# Side-chain requirements of a minibinder against prefoldin subunit alpha 2

The surface that the binder covers on prefoldin subunit alpha 2 from Methanocaldococcus jannaschii comprises two strands, the short loop between them and the helix that follows. The strands offer backbone hydrogen bonds and several hydrophobic side chains, whereas the helix is rich in charged residues. The binder is a 94-residue miniprotein. All structures and binding outcomes described here are computed predictions, not measurements.

Target sequence: MVNEVIDINEAVRAYIAQIEGLRAEIGRLDATIATLRQSLATLKSLKTLGEGKTVLVPVGSIAQVEMKVEKMDKVVVSVGQNISAELEYEEALKYIEDEIKKLLTFRLVLEQAIAELYAKIEDLIAEAQQTSEEEKAEEEENEEKAE

Starting binder sequence: GRSVSEIRTTAKDSNGNILPVVYILEREGGKVTFTFKVGDKVYRFFAPESDNRKALIADFARLAASLIDSYLPNLPDITEQTLYDTLEANFNSQ

Predicted structure:
Amino acid sequence: MVNEVIDINEAVRAYIAQIEGLRAEIGRLDATIATLRQSLATLKSLKTLGEGKTVLVPVGSIAQVEMKVEKMDKVVVSVGQNISAELEYEEALKYIEDEIKKLLTFRLVLEQAIAELYAKIEDLIAEAQQTSEEEKAEEEENEEKAE
Amino acid sequence: GRSVSEIRTTAKDSNGNILPVVYILEREGGKVTFTFKVGDKVYRFFAPESDNRKALIADFARLAASLIDSYLPNLPDITEQTLYDTLEANFNSQ
Repeated sequence: MVNEVIDINEAVRAYIAQIEGLRAEIGRLDATIATLRQSLATLKSLKTLGEGKTVLVPVGSIAQVEMKVEKMDKVVVSVGQNISAELEYEEALKYIEDEIKKLLTFRLVLEQAIAELYAKIEDLIAEAQQTSEEEKAEEEENEEKAE
Repeated sequence: GRSVSEIRTTAKDSNGNILPVVYILEREGGKVTFTFKVGDKVYRFFAPESDNRKALIADFARLAASLIDSYLPNLPDITEQTLYDTLEANFNSQ
């Protein structure tokens, strides 16, 4: 009885730890997705409103530099492995949009994994409740026999 | 210094049109620039120099092939393997 209860609590803790790890990964994905969406919005704004004009470009959190936006026919995007690619403007938008789609798909996989882990925890709790009721019934029966 | 090498060739698209193809590899100041031209399209890839040349060439070839498949008409003569072989030849010519 005591060892079985300890084992169930250890299993529940392990599942909770896995859930927390997956939640942390979703948090990192959400931050990356937000950054990519902001990049799309900024590129579109620069193309539509900033071409040929002087704009303020942030440098870190507290400084800005005036820069003239000449032409935005080409955009350099990071494509992984310390490699960057110079793409046509429309190709760069599509690349970023496709990356967002990939991340959203992976996010759904992680959400599904979390739901499965919660289901496993519910099964363990139900199993422990059933075992506890059985042991209580046996204890009451043994007490009657001891008289 | 600066090292620049160029390989010129052709490729046939899915319609049978013959397109000029140019591979330019430039190495300067710790930076590697790979320029790929096909017809009127120009793509540039940038990376820092790497002690692992084969890994850099493989990464360039894989990423270039992926972008070409996404944004260019069918070019069956240009594959990840042909990009790798051409980039390797470019590096070796320097």

The binder's fourth strand pairs with the target through backbone hydrogen bonds from R44 to target E86 and from F46 to target S84. Its first helix places F60 and L63 against target I83, and Y71 against the target helix. Each candidate is made from, and compared with, the baseline, meaning the best design so far. Residues belong to the binder unless assigned to the target.

## 1. Y43V/F46W/Y71R

The complex bearing Y43V/F46W/Y71R is predicted to be far looser than that of the baseline. In the baseline, both tyrosines contact target E91, and F46 rests against target V76, S84 and E86. The candidate cannot be placed reliably on the target, so contacts cannot show which change is responsible. None is kept.

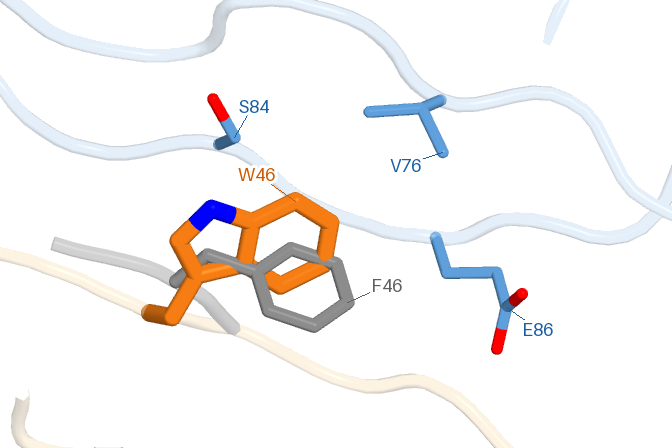
F46W beside target V76, S84 and E86, with the old side chain in gray, the new one in orange and target residues in blue. These views use one predicted model apiece and draw its polar contacts as dashes; the discussion ignores those that don't recur across predictions.

## 2. Y43K/Y71R

All told, the Y43K/Y71R candidate is expected to bind much like the baseline, which stays in place. K43 forms a salt bridge with target E91 while K41 loses its own, so one ion pair may simply replace another. R71 also engages target E91, giving up the tyrosine's contacts with target K94 and Y95. Its tolerance here suggests that Y71R alone does not explain candidate 1.

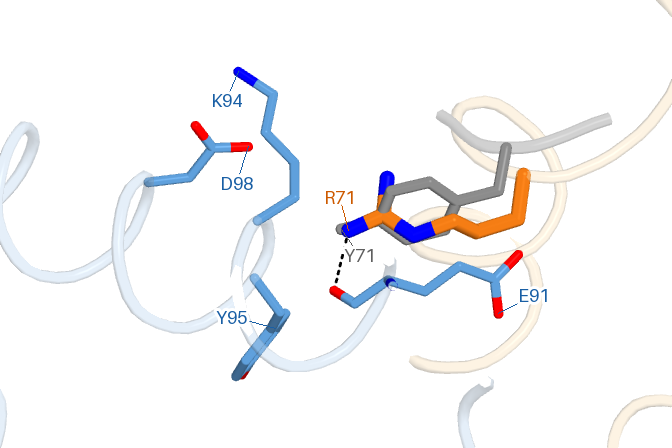
Y71R with target E91, K94, Y95 and D98.

## 3. F46Y/D59H/Y71N

F46Y/D59H/Y71N leaves predicted engagement comparable to the baseline and is not adopted. Y46 preserves the backbone bond to target S84 and hydrogen-bonds to target E86, but leaves target V76. H59 adds a hydrogen bond to target Q81, while the smaller N71 reaches only target E91. These gains and losses may offset one another.

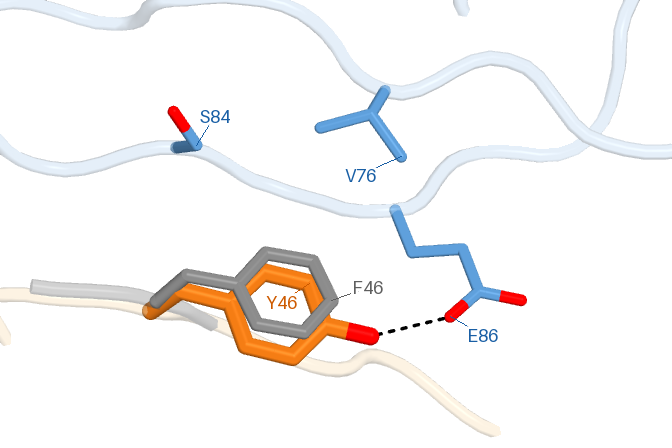
F46Y with target V76, S84 and E86.

## 4. F60Y/Y71V

Between the baseline and F60Y/Y71V, neither is clearly the better predicted binder, and the baseline stands. Y60 lies against target I83 as phenylalanine does. V71 retains target E91 but loses target K94 and the hydrogen bond to the backbone of target Y95, which suggests that this bond is dispensable.

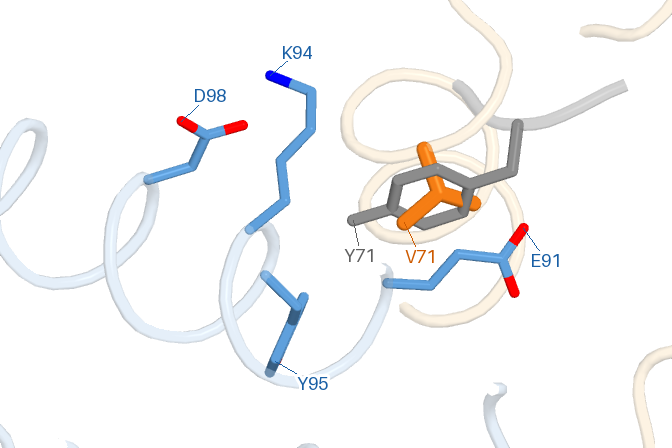
Y71V near target E91, K94, Y95 and D98.

## 5. F45L/R62E

Predicted affinity after F45L/R62E is essentially unchanged, and neither change is retained. Leucine covers target I83 and A85 just as phenylalanine does, so an aliphatic side chain appears sufficient at position 45. R62 only grazes target Q81, and E62 makes no lasting contact, which may explain why the charge reversal is tolerated.

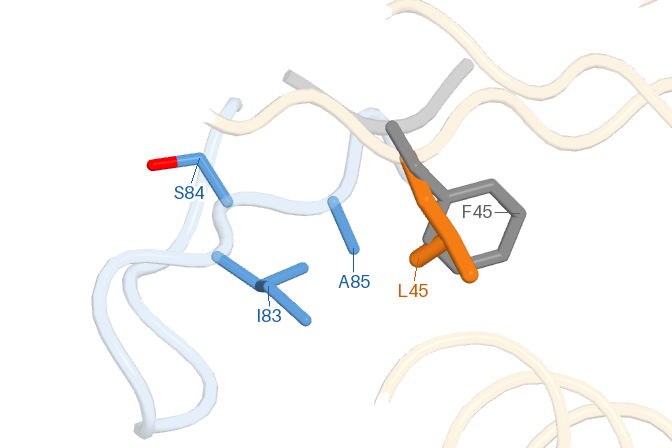
F45L with target I83, S84 and A85.

## 6. V4I/P73G

The complex with V4I/P73G is predicted to be about as tight as the baseline complex. Position 4 lies in the binder's first strand and position 73 in a loop, and neither holds a contact with the target before or after. A few contacts lapse elsewhere, including the salt bridge from K41 to target E91, at no evident cost. The baseline remains.

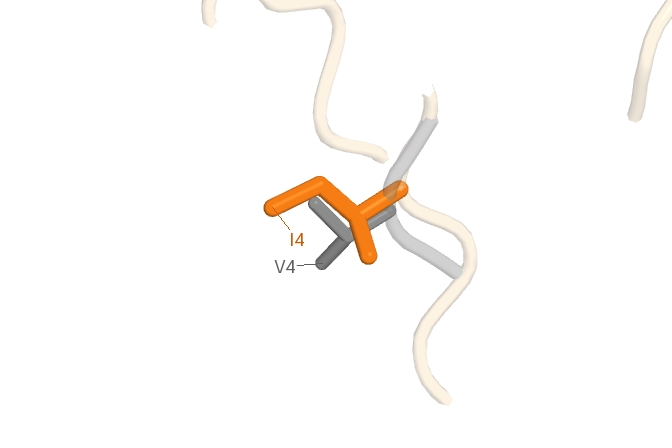
V4I, with no target residue near enough to be drawn.

## 7. R44Y/P48S

The R44Y/P48S candidate is predicted to bind far more weakly and is set aside. In the baseline, R44 forms a salt bridge with target E86, and P48 sits against target N82. Tyrosine removes the charge and serine removes proline's backbone constraint, either of which could unsettle the paired strand. No dependable bound structure emerges to distinguish these possibilities.

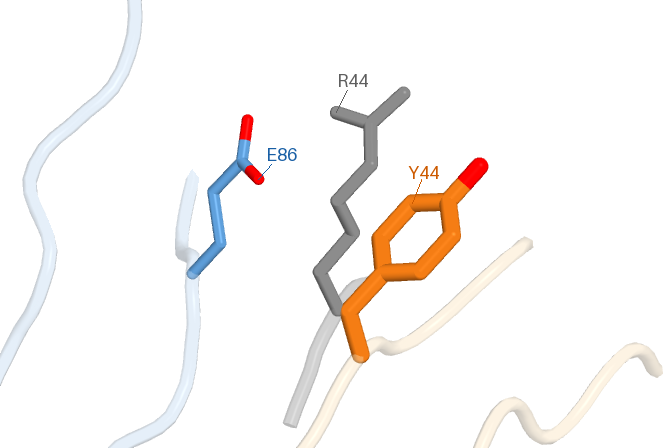
R44Y with target E86.

## 8. F45S/F60W

F45S/F60W reduces modelled engagement relative to the baseline, so the pair is dropped. S45 still touches target A85 but no longer reaches target I83, while W60 maintains its position's contact with that isoleucine. Nearby, Y43 loses its hold on target E91. A small polar residue probably covers this hydrophobic patch poorly, although the bulk of tryptophan could also contribute.

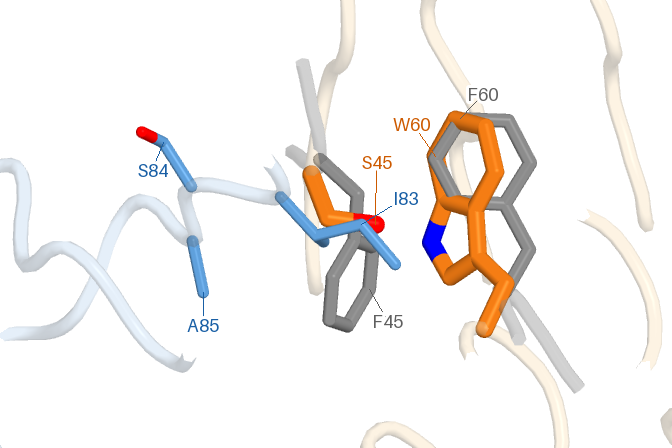
F45S and F60W around target I83, S84 and A85.

## 9. V42W/Y71L

Of the baseline and V42W/Y71L, the prediction favors neither, and the baseline is kept. On the fourth strand, W42 leans on target K74, which valine scarcely reaches, yet the added contact brings no net benefit. L71 stays against target E91 and K94, showing that those contacts do not require an aromatic ring.

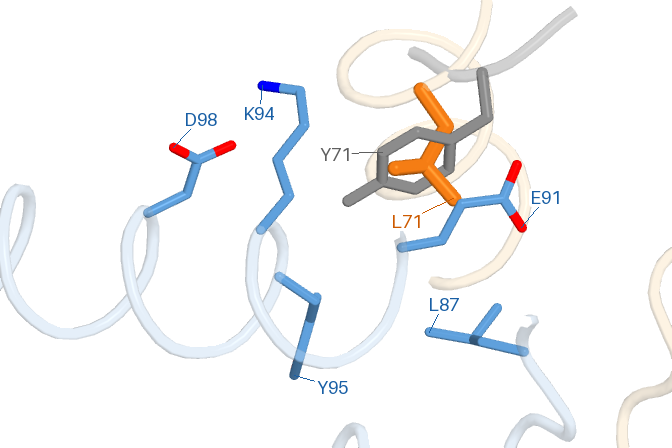
Y71L with target L87, E91, K94, Y95 and D98.

## 10. Y43L/R44K

Computed affinity after Y43L/R44K is about the same, and the changes are not carried forward. L43 loses target E91 and only brushes target L87. K44 keeps the backbone bond and packing with target E86, but not the salt bridge. Loss of that bridge alone is therefore an unlikely explanation for candidate 7.

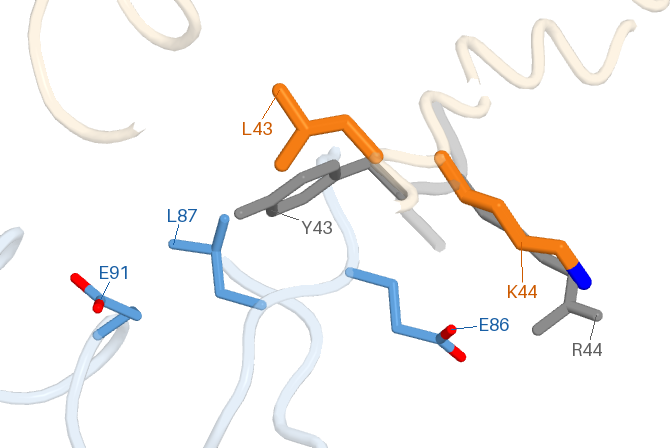
R44K and Y43L with target E86, L87 and E91.

## 11. F46L/Y71N

The modelled complex bearing F46L/Y71N is probably looser than that of the baseline, which stays. L46 maintains the backbone bond to target S84 but loses the ring's packing against target V76, S84 and E86. N71 touches only target E91, as in candidate 3, where it is tolerated alongside an aromatic residue at 46. The comparison tentatively implicates the missing ring at that position.

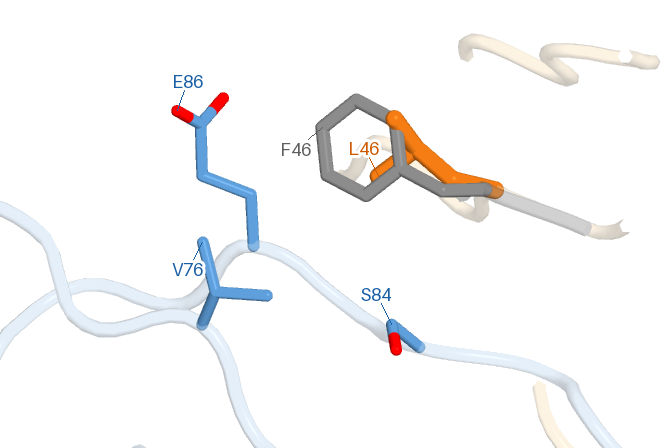
F46L with target V76, S84 and E86.

## 12. Y43K/F60Y/Y71M

Overall, Y43K/F60Y/Y71M is expected to bind no differently from the baseline and is not retained. K43 again takes over the salt bridge to target E91 from K41, and Y60 again covers target I83. The flexible M71 settles against target L87 and E91, leaving target K94 and Y95. Contacts seem to be redistributed without net gain.

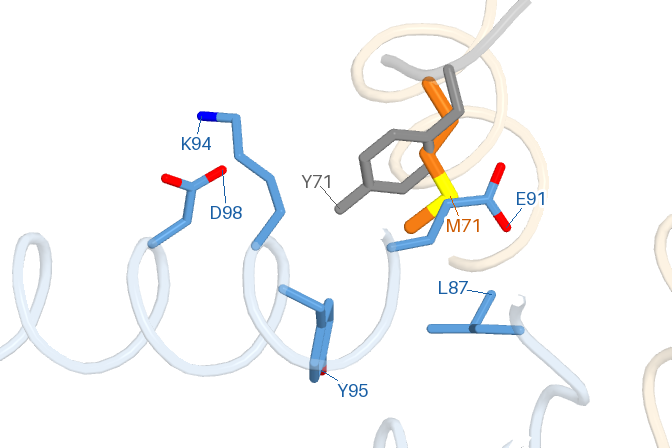
Y71M near target L87, E91, K94, Y95 and D98.

## 13. P48E/D59E

With P48E/D59E, predicted engagement is comparable to the baseline, which is unchanged. E48 preserves the contact with target N82, so proline does not appear essential there. The longer acid at position 59 shifts from target Q81 to target I83, without forming a salt bridge.

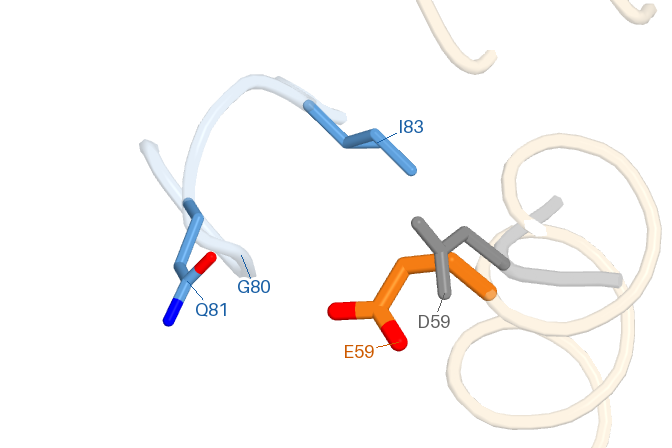
D59E with target G80, Q81 and I83.

## 14. F45L/L63H/Y71F

Of the baseline and F45L/L63H/Y71F, the better predicted binder is the candidate, which becomes the new baseline. H63 keeps leucine's packing against target V79 and I83 and adds a hydrogen bond to the backbone of target V79. L45 still covers target I83 and A85. F71 retains target E91 and K94 but, lacking a hydroxyl, loses the bond to target Y95.

Histidine combines a flat packing surface with polar nitrogens, a plausible match for a site where backbone lies beside hydrophobic side chains. Since F45L appears in the neutral candidate 5, L63H is a reasonable explanation, but no candidate isolates it.

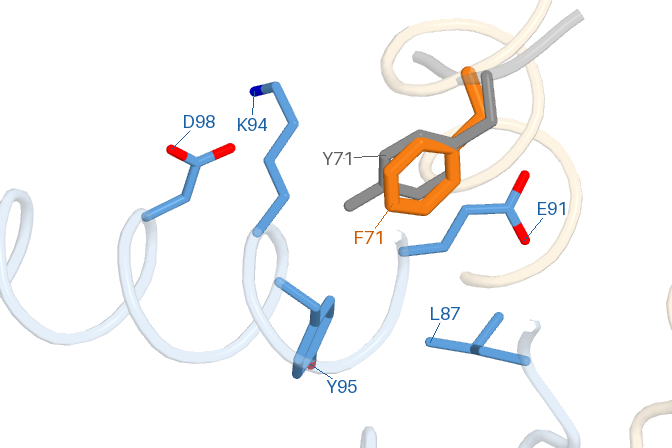
Y71F with target L87, E91, K94, Y95 and D98.

## 15. F60L/S70R

Predicted affinity after F60L/S70R is improved, and both changes enter the baseline. Whereas S70 has no persistent partner, R70 extends from the binder helix to lie against target Y95 and form salt bridges with target D98 and E99. These attractions presumably outweigh its proximity to the positive charge of target K102. L60 preserves the contact with target I83. The new contacts point to arginine, although a contribution from leucine cannot be excluded.

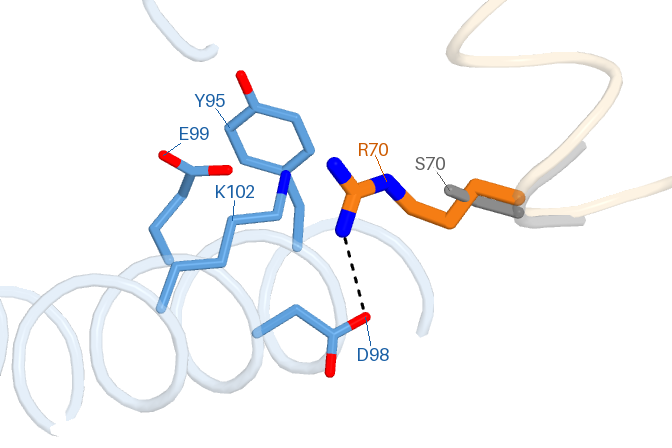
S70R with target Y95, D98, E99 and K102.

## 16. K12R/L67I

The complex bearing K12R/L67I is predicted to be about as tight as that of the updated baseline, and the pair is not kept. Position 12, in the first strand, has no stable target contact with either side chain. I67 meets target L87 as leucine does. A new salt bridge from K41 to target E88 yields no apparent advantage.

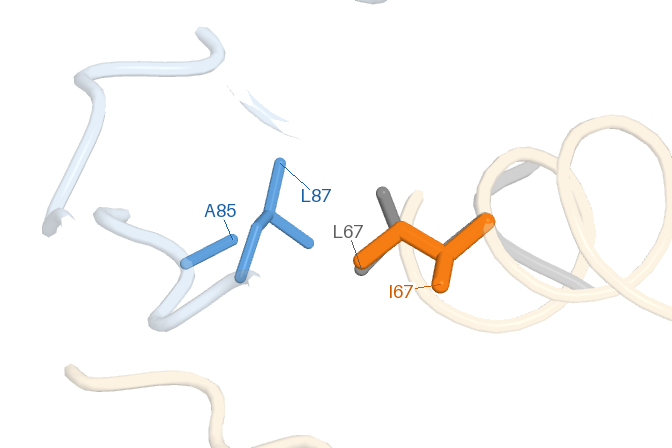
L67I with target A85 and L87.

## 17. S66D/L67I

All told, S66D/L67I is predicted to bind slightly more strongly, and both changes are adopted. I67 again rests against target L87, while D66 makes only glancing contact with target Y95, where serine has no steady partner. The neutral result of candidate 16 hints that S66D is responsible, but the contacts do not explain this small gain.

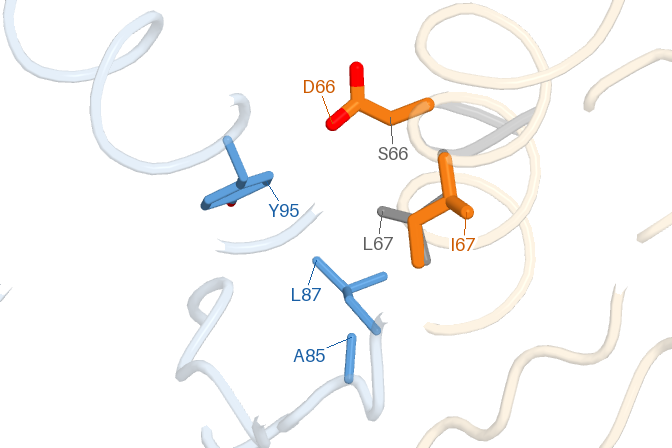
L67I and S66D with target A85, L87 and Y95.

## The resulting design

Candidate 17 is the best design overall. It carries F45L/F60L/L63H/S66D/L67I/S70R/Y71F and is predicted to bind far better than the starting design.

Final binder sequence: GRSVSEIRTTAKDSNGNILPVVYILEREGGKVTFTFKVGDKVYRLFAPESDNRKALIADLARHAADIIDRFLPNLPDITEQTLYDTLEANFNSQ

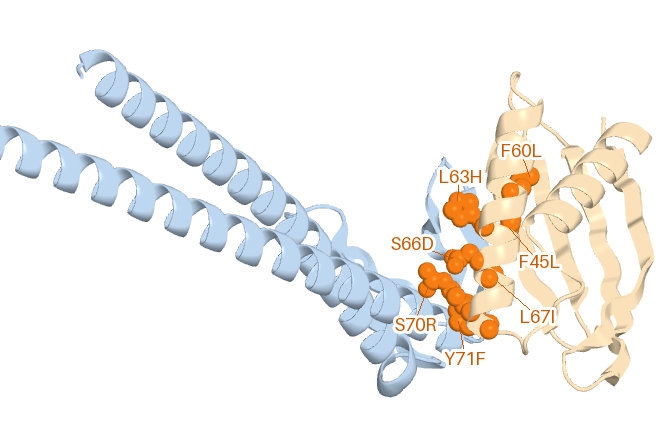
The whole final complex, with the target in pale blue, the binder in pale orange and side chains that differ from the start as orange spheres.

## What the target asks of a binder

The predictions favor a binder strand paired with target S84 and E86 through positions 46 and 44. Position 44 accommodates arginine or lysine, both long and positively charged, and position 46 accommodates phenylalanine or tyrosine. Hydrophobic side chains at 45 and 60 cover target I83, and leucine suffices at both.

On the binder helix, the favored designs combine packing with a polar interaction: histidine at 63 bonds to the backbone of target V79, and arginine at 70 reaches the acidic pair of target D98 and E99. Aspartate at 66 may add a little. Position 71, facing target E91, accepts varied side chains, and position 43 tolerates lysine or leucine in place of tyrosine.

The predictions argue against Y43V/F46W/Y71R, R44Y/P48S, F45S/F60W and, less certainly, F46L/Y71N. None of these isolates a single cause, but each alters the size or character of a residue at positions 44 to 46. The favored approach is therefore to conserve the chemistry of that stretch of strand while matching the target's polar groups from the helix.